# Antibody variants against a Rhizobiaceae nucleotidyl transferase domain protein

The target is a polymerase nucleotidyl transferase domain-containing protein from Rhizobiaceae.

Target sequence: MNRERIIAELKEHRSELEAAGAQHLSVFGSVARRENGPDSDLDILVTLAPPVLASGFGYYSALEILTEKIAHITGAKKVDVVAEPLRKAHVRANIEKDRIVAF

Starting antibody Fv, numbered sequentially along each chain: VH: EVQLVQSGAEVKKPGSSVKVSCKASGYTSDGFYISWVRQAPGQGLEWMGEISITLDAAYYAQKFQGRVTITADESTSTAYMELSSLRSEDTAVYYCARLVERNKELIRYWGQGTLVTVSS VL: NFMLTQPHSVSESPGKTVTISCTRSSGGKLNKALQWYQQRPGSAPTTVIYRYNQRPSGVPDRFSGSIDSSSNSASLTISGLKTEDEADYYCQSFDLSVMIAVFGGGTKLTVL

Folding the sequences together gives this model.
Amino acid sequence: MNRERIIAELKEHRSELEAAGAQHLSVFGSVARRENGPDSDLDILVTLAPPVLASGFGYYSALEILTEKIAHITGAKKVDVVAEPLRKAHVRANIEKDRIVAF
Amino acid sequence: EVQLVQSGAEVKKPGSSVKVSCKASGYTSDGFYISWVRQAPGQGLEWMGEISITLDAAYYAQKFQGRVTITADESTSTAYMELSSLRSEDTAVYYCARLVERNKELIRYWGQGTLVTVSS
Amino acid sequence: NFMLTQPHSVSESPGKTVTISCTRSSGGKLNKALQWYQQRPGSAPTTVIYRYNQRPSGVPDRFSGSIDSSSNSASLTISGLKTEDEADYYCQSFDLSVMIAVFGGGTKLTVL
């Protein structure tokens, strides 16, 4: 996985990802640090649109749809999508250090 | 242990309103959500709306928009559903349901139901 | 919004296997955020499958779920049927375009 390619592909499909509830989207983790190997996960941080975030099953349905769409868009074998707000402060801090904004 | 306890059965006249309560007990975390679903006699489940208690934001099915109000009191972990301008076809069992993520499980837990009977 | 269509009723003998379908109408693909609920007469529903094929703790492994993308449908399969499985079964998904939960019409399972 190439970080710049991944970011470009996510930007190109912004409208599709927004329709699934993604207001903002970033890459973090080993791909963002350029430390990824062949079996690395693609780690995605998403800001969900307020109506989606406020809905119980809307929230989880959006995460499932976004995971599938991002895997298809990027070709990544495994995609992990997490949504803000992040409850654990050390997790939030670590993600902020690494994150690369797609949109 | 997650438990949802609803207020008791009610008999109402057409044109009036009903307000059903749903108290969640057990541990509650951020992202706490309560849904309201009704079931008319002999019929299936019909989703009415949902509230995020921590965000104090509610969503309603279009069929009920303007007649239903869902609110919550975070300090008591209690959600409320008020249905106005009652008609006989609103006779149903009204359920609250809580969506819980625990140990990577995403489980909906249901209250015992509240029978609302609308008759003249 | 889309609809979820279930057979009105199914029946099968104790010890046998039954499959209950849940088909999404037009307007998009059925996704994996799909639940199955069991409702025994006079009782509130309980979750028997979440995320299309996962069992909550305490649900017997004779309950299983799947999605078939070619028919745009989900299935609840109950093997080794017991008389206690006699209940109404509902599938549930979510329509993001209008932000509502969508329930199937329900299936009455009779164990003969």

Every structure and every verdict on binding here comes from computation, not experiment.

## Around target Val52 to Ala54

The heavy Y33M + light R51H mutant should, by prediction, bind less tightly than the starting design, which remains the incumbent. Heavy Tyr33 hydrogen-bonds to the backbone of target Leu53 and lies along Ala54, Ser55 and Gly56, while light Arg51 forms a salt bridge with target Glu64. Methionine lacks the flat ring, and histidine is shorter than arginine and mostly uncharged. The mutant has no reliable structure to show which loss matters.

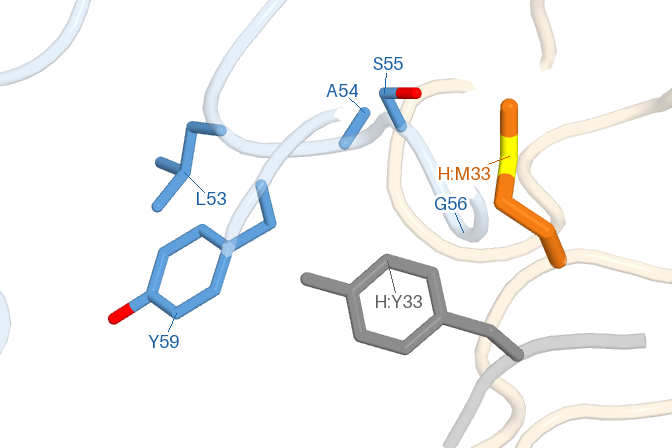
Heavy Y33M beside target Leu53 to Gly56, with the old side chain gray, the new one orange and target residues blue. Throughout, dashed lines are the polar contacts of just the one model drawn; the text counts only contacts that most of the models share.

With heavy L55G + heavy A57K + light L96I in place, predicted binding is weaker than the incumbent's. Heavy Gly55 gives up leucine's contacts with target Leu53 and Ala54, although heavy Lys57 now meets Ala54. Light Ile96 keeps target Val52 and Ala62 but loses Gly58 and Ile65. Thinner nonpolar packing on both chains is the likely cost.

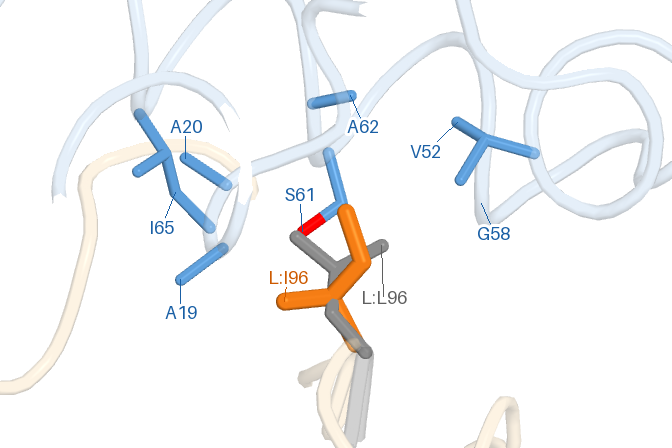
Light L96I among target Val52, Gly58, Ala62 and Ile65.

Our model suggests that heavy S52F + light M99Y greatly hinders recognition of the target. In the incumbent, heavy Ser52 sits against target Ala54 and light Met99 against target Val52. Rigid aromatic rings may crowd these spots, though the mutant cannot be placed well enough to tell.

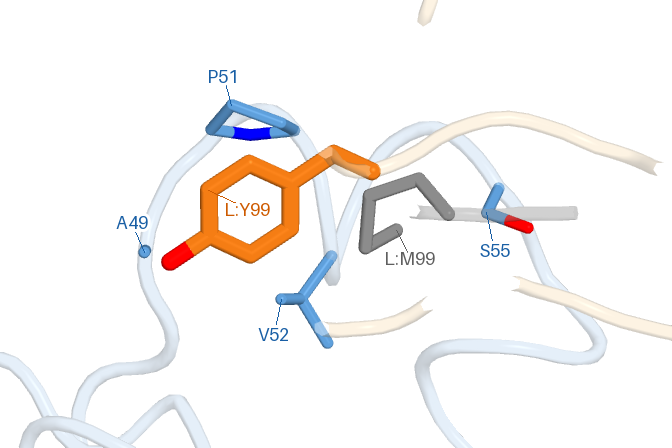
Light M99Y near target Pro51, Val52 and Ser55.

Should the binder carry heavy S52R + heavy L106F + light F94W, its affinity is expected to fall sharply. Each swap enlarges a residue already touching the target: heavy Ser52 at Ala54, heavy Leu106 at Tyr60, and light Phe94 at Phe57, Gly58 and Ser61. No dependable complex emerges, so overpacking is only an inference.

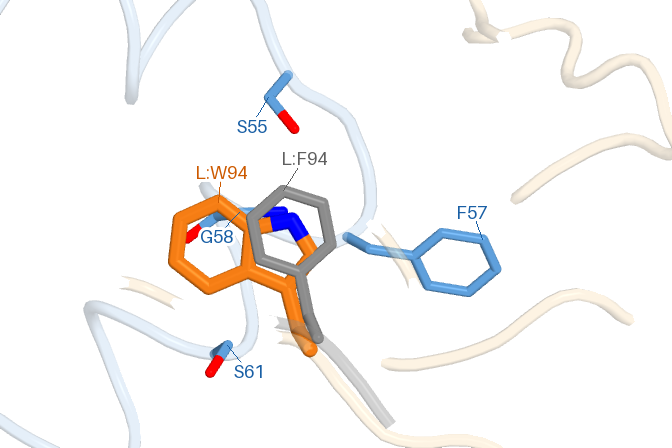
Light F94W beside target Phe57, Gly58 and Ser61.

## Heavy CDR1 and the surrounding contacts

In predicted binding, the heavy G31R + light F94E mutant is improved, and it becomes the incumbent. Heavy Gly31 had no lasting contact, whereas arginine packs against target Tyr59 and hydrogen-bonds both to it and to the target backbone at Ala83, Glu84 and Pro85. Light Glu94 keeps target Phe57 and trades Gly58 and Ser61 for a hydrogen bond to Ser55, which heavy Tyr59 now also engages. Arginine's reach plausibly helps, but the two swaps cannot be separated.

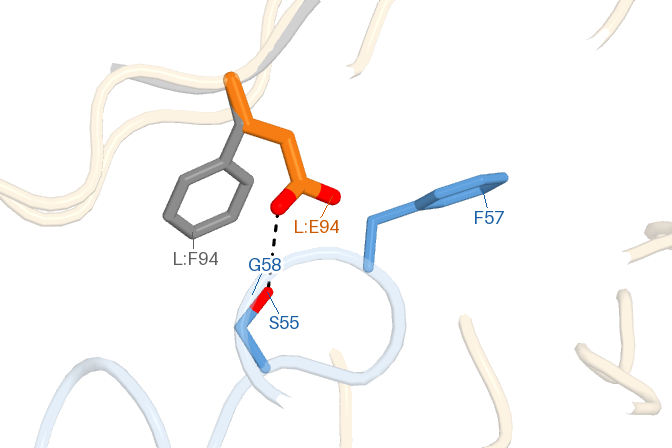
Light F94E with target Ser55, Phe57 and Gly58, the old binder overlaid on the new pose.

The heavy S29E + heavy L55E + light R51T mutant is predicted to bind about as well as the incumbent, which stays. Heavy residue 29 gains a backbone hydrogen bond to target Arg87, and heavy Glu55 keeps target Leu53 but loses Pro85. Light Thr51 abandons the salt bridge to target Glu64, suggesting that this bridge is dispensable or its loss is offset.

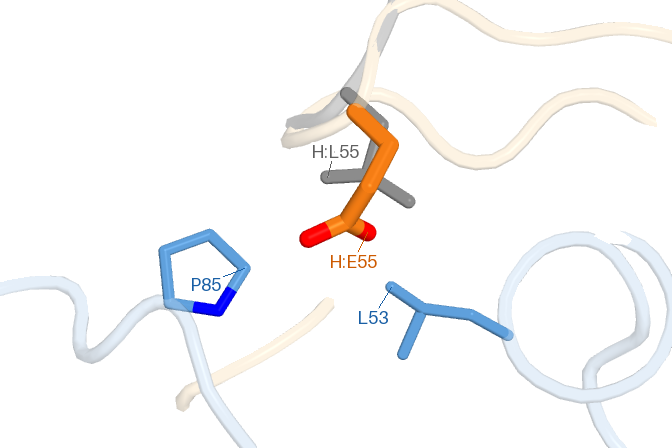
Heavy L55E beside target Leu53 and Pro85.

With heavy R31V + light R51E + light M99T in place, computed binding is far weaker. Valine cannot supply the side-chain hydrogen bonds of heavy Arg31, light Glu51 would face the like charge of target Glu64, and threonine shortens the reach of light Met99 toward target Pro51. Any of these could contribute, as the mutant's placement is uncertain.

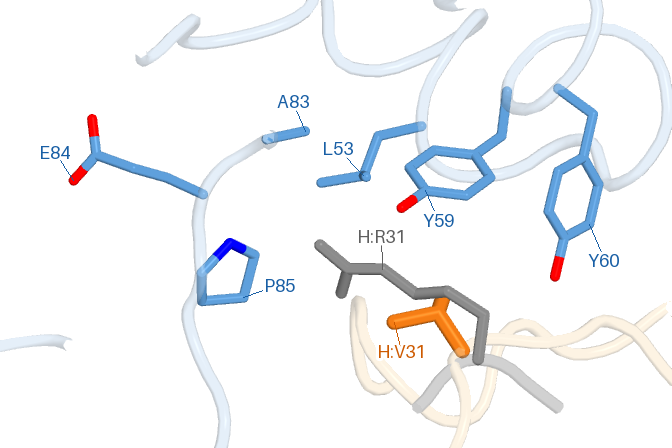
Heavy R31V overlaid on the earlier pose, with target Tyr59 and Ala83 to Pro85.

Modelling suggests that heavy L55N + heavy L106T + light A33S severely hinders recognition. Heavy Asn55 only grazes target Leu53 and loses Pro85, while heavy Thr106 retains target Tyr60 but loses Phe57. Light Ser33 gains a hydrogen bond to target Ser61, yet heavy Tyr59 and light Glu94 lose theirs to target Ser55. The new polar contact apparently cannot repay these losses.

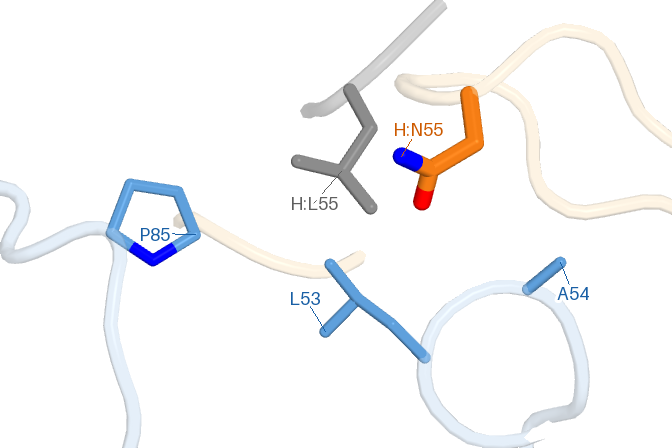
Heavy L55N near target Leu53, Ala54 and Pro85.

Should the binder carry heavy R31P + heavy Y33A + light L96D, its predicted affinity will fall. Heavy Pro31 rests on target Leu53 without arginine's hydrogen bonds, and heavy Ala33 scarcely reaches the loop that tyrosine covered. Light residue 96 moves from target Gly58 to Ile65. The binder shifts and finds other contacts, including a salt bridge from heavy Asp30 to target Arg87, but these seem insufficient.

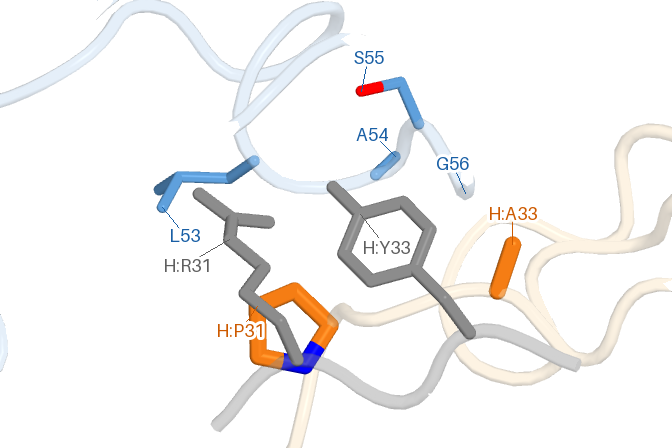
Heavy R31P + heavy Y33A with target Leu53 to Gly56, the old binder overlaid on the new pose.

## Along the target's Ser55 loop

In modelled binding, the heavy L55W + heavy Y59L + heavy L99Q mutant is badly impaired. The swaps add bulk beside target Leu53, remove heavy Tyr59's hydrogen bond to target Ser55, and put an amide where heavy Leu99 meets target Gly56, Phe57 and Tyr60. A polar group may suit that aromatic patch poorly, but there is no trustworthy structure to confirm it.

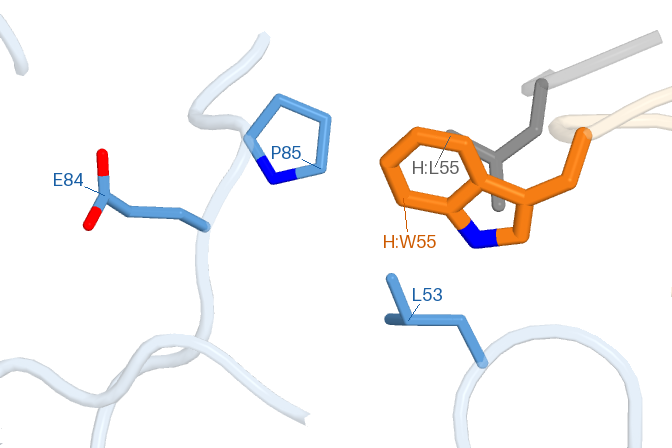
Heavy L55W near target Leu53, Glu84 and Pro85.

The heavy E50K + light Q35M mutant is expected to bind far less tightly than the incumbent. Heavy Glu50 hydrogen-bonds to the backbone of target Gly56, and light Gln35 touches target Phe57. The bound geometry is unresolved, but lysine cannot accept a backbone hydrogen bond as a carboxylate does, which may explain part of the loss.

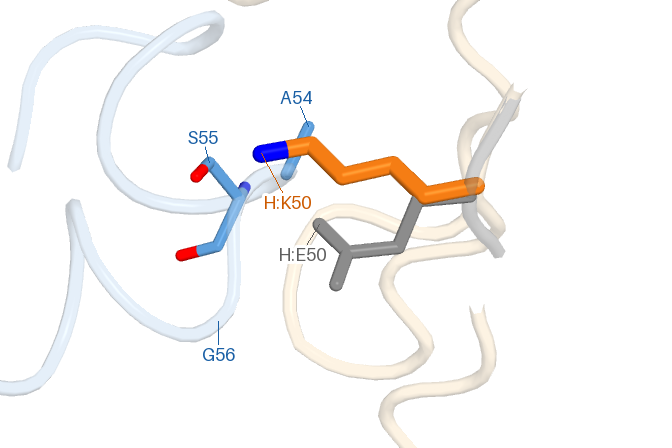
Heavy E50K overlaid on the earlier pose, with target Ala54, Ser55 and Gly56.

With heavy Y33I + heavy E50S + light M99F in place, predicted binding is much weaker. The heavy swaps remove the groups that hold the target backbone at Leu53 and Gly56, and light Phe99 puts a ring where methionine met target Pro51. A loosened grip on the loop is plausible, although no convincing complex is obtained.

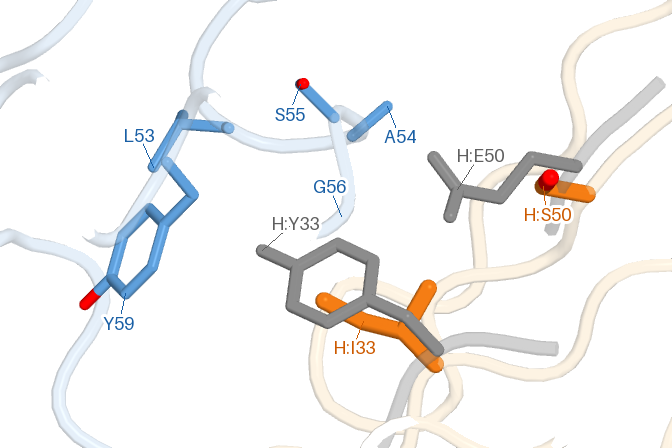
Heavy Y33I + heavy E50S beside target Leu53 to Gly56 and Tyr59.

Our model suggests that heavy R31Q + heavy S52A leaves recognition about the same, so the incumbent stays. Heavy Gln31 still lies against target Tyr59 without arginine's hydrogen bonds, and heavy Ala52, like serine, just brushes target Ala54. Packing may therefore matter more than hydrogen bonding at heavy position 31.

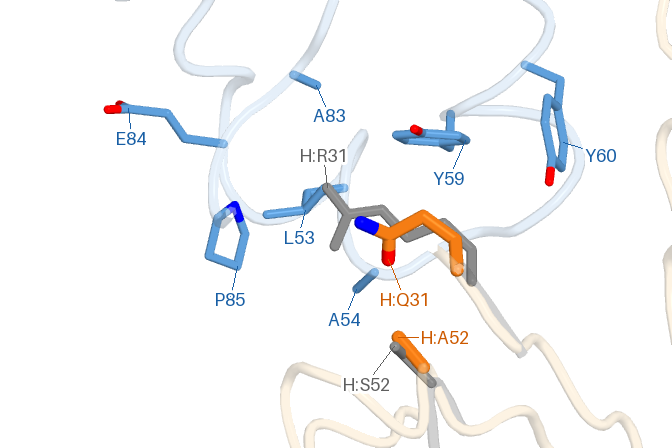
Heavy R31Q + heavy S52A with target Ala54, Tyr59 and Ala83 to Pro85.

Should the binder carry heavy Y33F + heavy E50D + light E94P, its computed affinity will hold steady, and the swaps are not kept. Heavy Phe33 loses the hydrogen bond to target Leu53 but preserves tyrosine's packing and adds target Tyr60. Heavy Asp50 bonds to target Ser55 instead of Gly56, and light Pro94 retains only target Phe57. The ring at heavy 33 and the acid at heavy 50 seem more important than their exact hydrogen bonds.

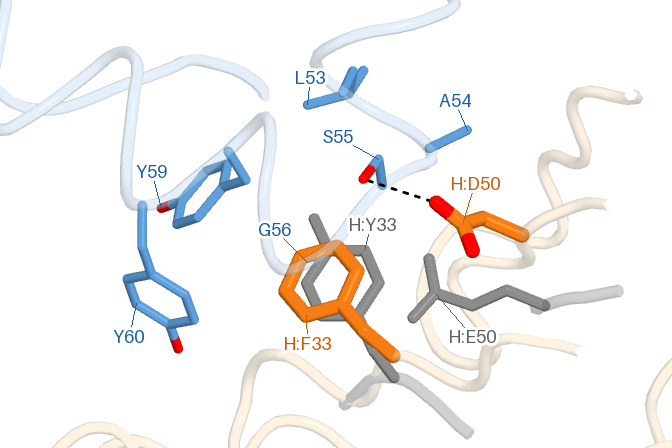
Heavy Y33F + heavy E50D with target Leu53 to Gly56, Tyr59 and Tyr60.

In predicted binding, the heavy D30L + heavy Y33T mutant is severely impaired. Leucine removes the negative charge of heavy Asp30 beside target Arg87, and threonine is probably too short to cover target Ala54 to Gly56 as heavy Tyr33 does. The mutant cannot be positioned reliably, but it fits a pattern: every mutant so far without that ring fares worse.

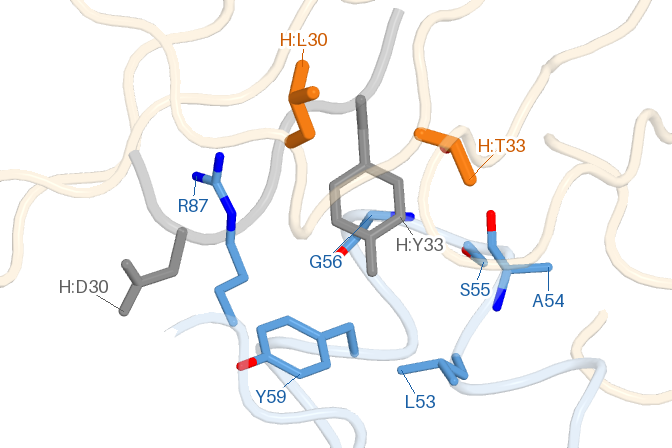
Heavy D30L + heavy Y33T overlaid on the earlier pose, with target Leu53 to Gly56 and Arg87.

The heavy L55W + heavy Y59Q + heavy L106F mutant should, by prediction, bind less tightly than the incumbent. Heavy Trp55 meets target Leu53 and Pro85 just as leucine does. Heavy Gln59, however, loses the hydrogen bond to target Ser55 and only skims the loop, while heavy Phe106 keeps target Tyr60 but not Phe57. Those losses offer the likelier explanation.

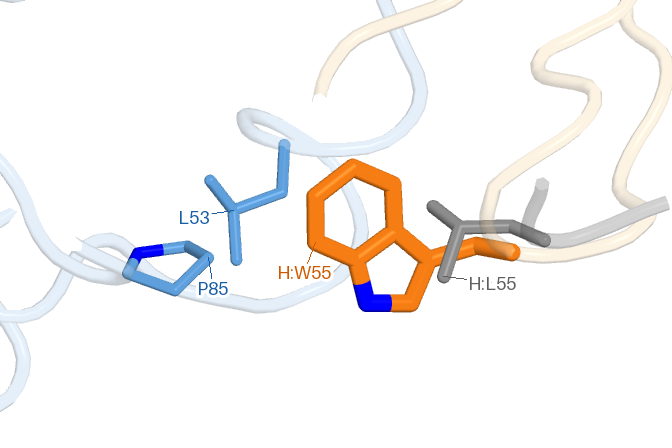
Heavy L55W with target Leu53 and Pro85, the old binder overlaid on the new pose.

## Target Phe57 and its neighbours

With light A33P + light E94F + light A101V in place, predicted binding is stronger, and this mutant becomes the incumbent. Light Pro33 packs against target Phe57 and Ser61, where alanine hardly reached Ser61. Light Phe94 gives up the hydrogen bond to target Ser55 and again covers Phe57, Gly58 and Ser61. Light Val101, like alanine, makes no persistent contact. Broader nonpolar packing probably helps, and the result hints that the earlier gain owed more to heavy Arg31 than to light Glu94.

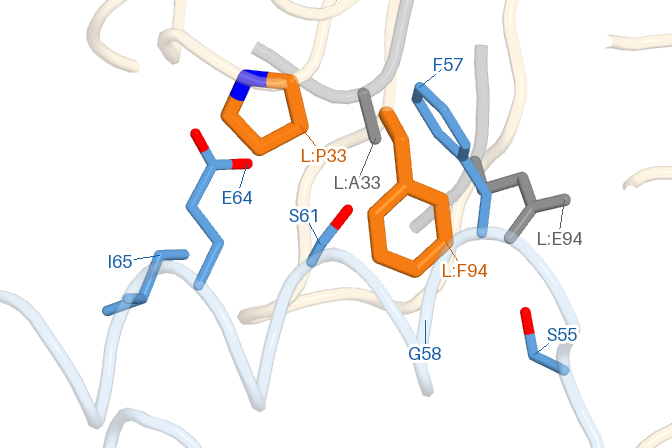
Light A33P + light E94F near target Phe57, Gly58 and Ser61.

Our model suggests that heavy Y59F + heavy R108V + light P33A enhances recognition, and all three swaps are kept. Heavy Phe59 loses the hydrogen bond to target Ser55 but lies across Pro51, Ala54 and Ser55, while heavy Glu50 now bonds to that serine. Heavy Val108 packs against target Phe57, which arginine only grazed. Light Ala33 keeps target Ser61 and exchanges Phe57 for Glu64, and heavy Asp30 gains a salt bridge to target Arg87. A closer hydrophobic fit is plausible, though no single swap can take the credit.

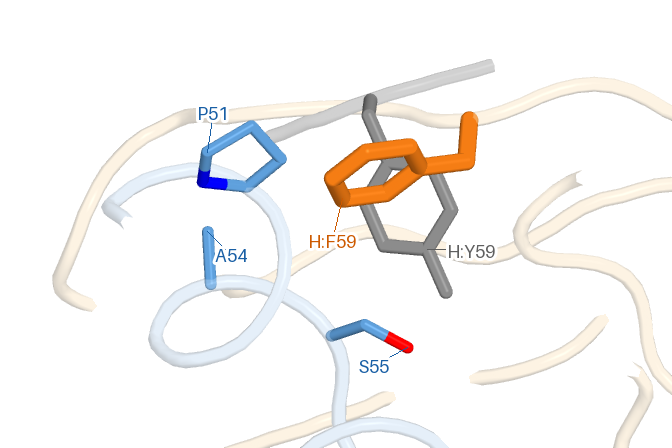
Heavy Y59F beside target Pro51, Ala54 and Ser55.

## The whole interface

This last incumbent is the best design of the series and is predicted to bind far better than the start. Its net swaps are heavy G31R + heavy Y59F + heavy R108V + light A101V. The modelled interface, in which light Val101 now also touches target Phe57, carries moderate confidence.

Final sequence: VH: EVQLVQSGAEVKKPGSSVKVSCKASGYTSDRFYISWVRQAPGQGLEWMGEISITLDAAFYAQKFQGRVTITADESTSTAYMELSSLRSEDTAVYYCARLVERNKELIVYWGQGTLVTVSS VL: NFMLTQPHSVSESPGKTVTISCTRSSGGKLNKALQWYQQRPGSAPTTVIYRYNQRPSGVPDRFSGSIDSSSNSASLTISGLKTEDEADYYCQSFDLSVMIVVFGGGTKLTVL

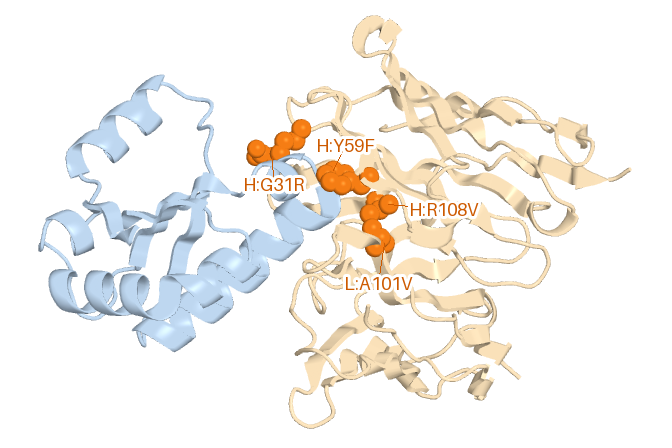
The final complex, with the target pale blue, the binder pale orange and side chains that differ from the start as orange spheres.

Because every mutant combines swaps, preferences at single positions are inferences. The predictions favor a largely nonpolar surface around target Phe57 and Tyr60, built from heavy Leu99, Leu106 and Val108 and light Phe94 and Val101. Light Leu96 and Met99 extend it over target Val52.

Along the target loop from Pro51 to Gly56, they favor aromatic rings at heavy 33 and 59, an acid at heavy 50 and a small residue at heavy 52. Beyond the loop, they favor a long side chain such as arginine or glutamine at heavy 31 to reach target Tyr59, and aspartate at heavy 30 to face target Arg87.

Individual hydrogen bonds and the salt bridge to target Glu64 appear more negotiable. The changes to avoid, by these predictions, are removing the ring at heavy 33 or the acid at heavy 50, adding bulk at heavy 52, replacing heavy Leu106 or light Met99, and putting polar side chains at heavy 99 or light 96.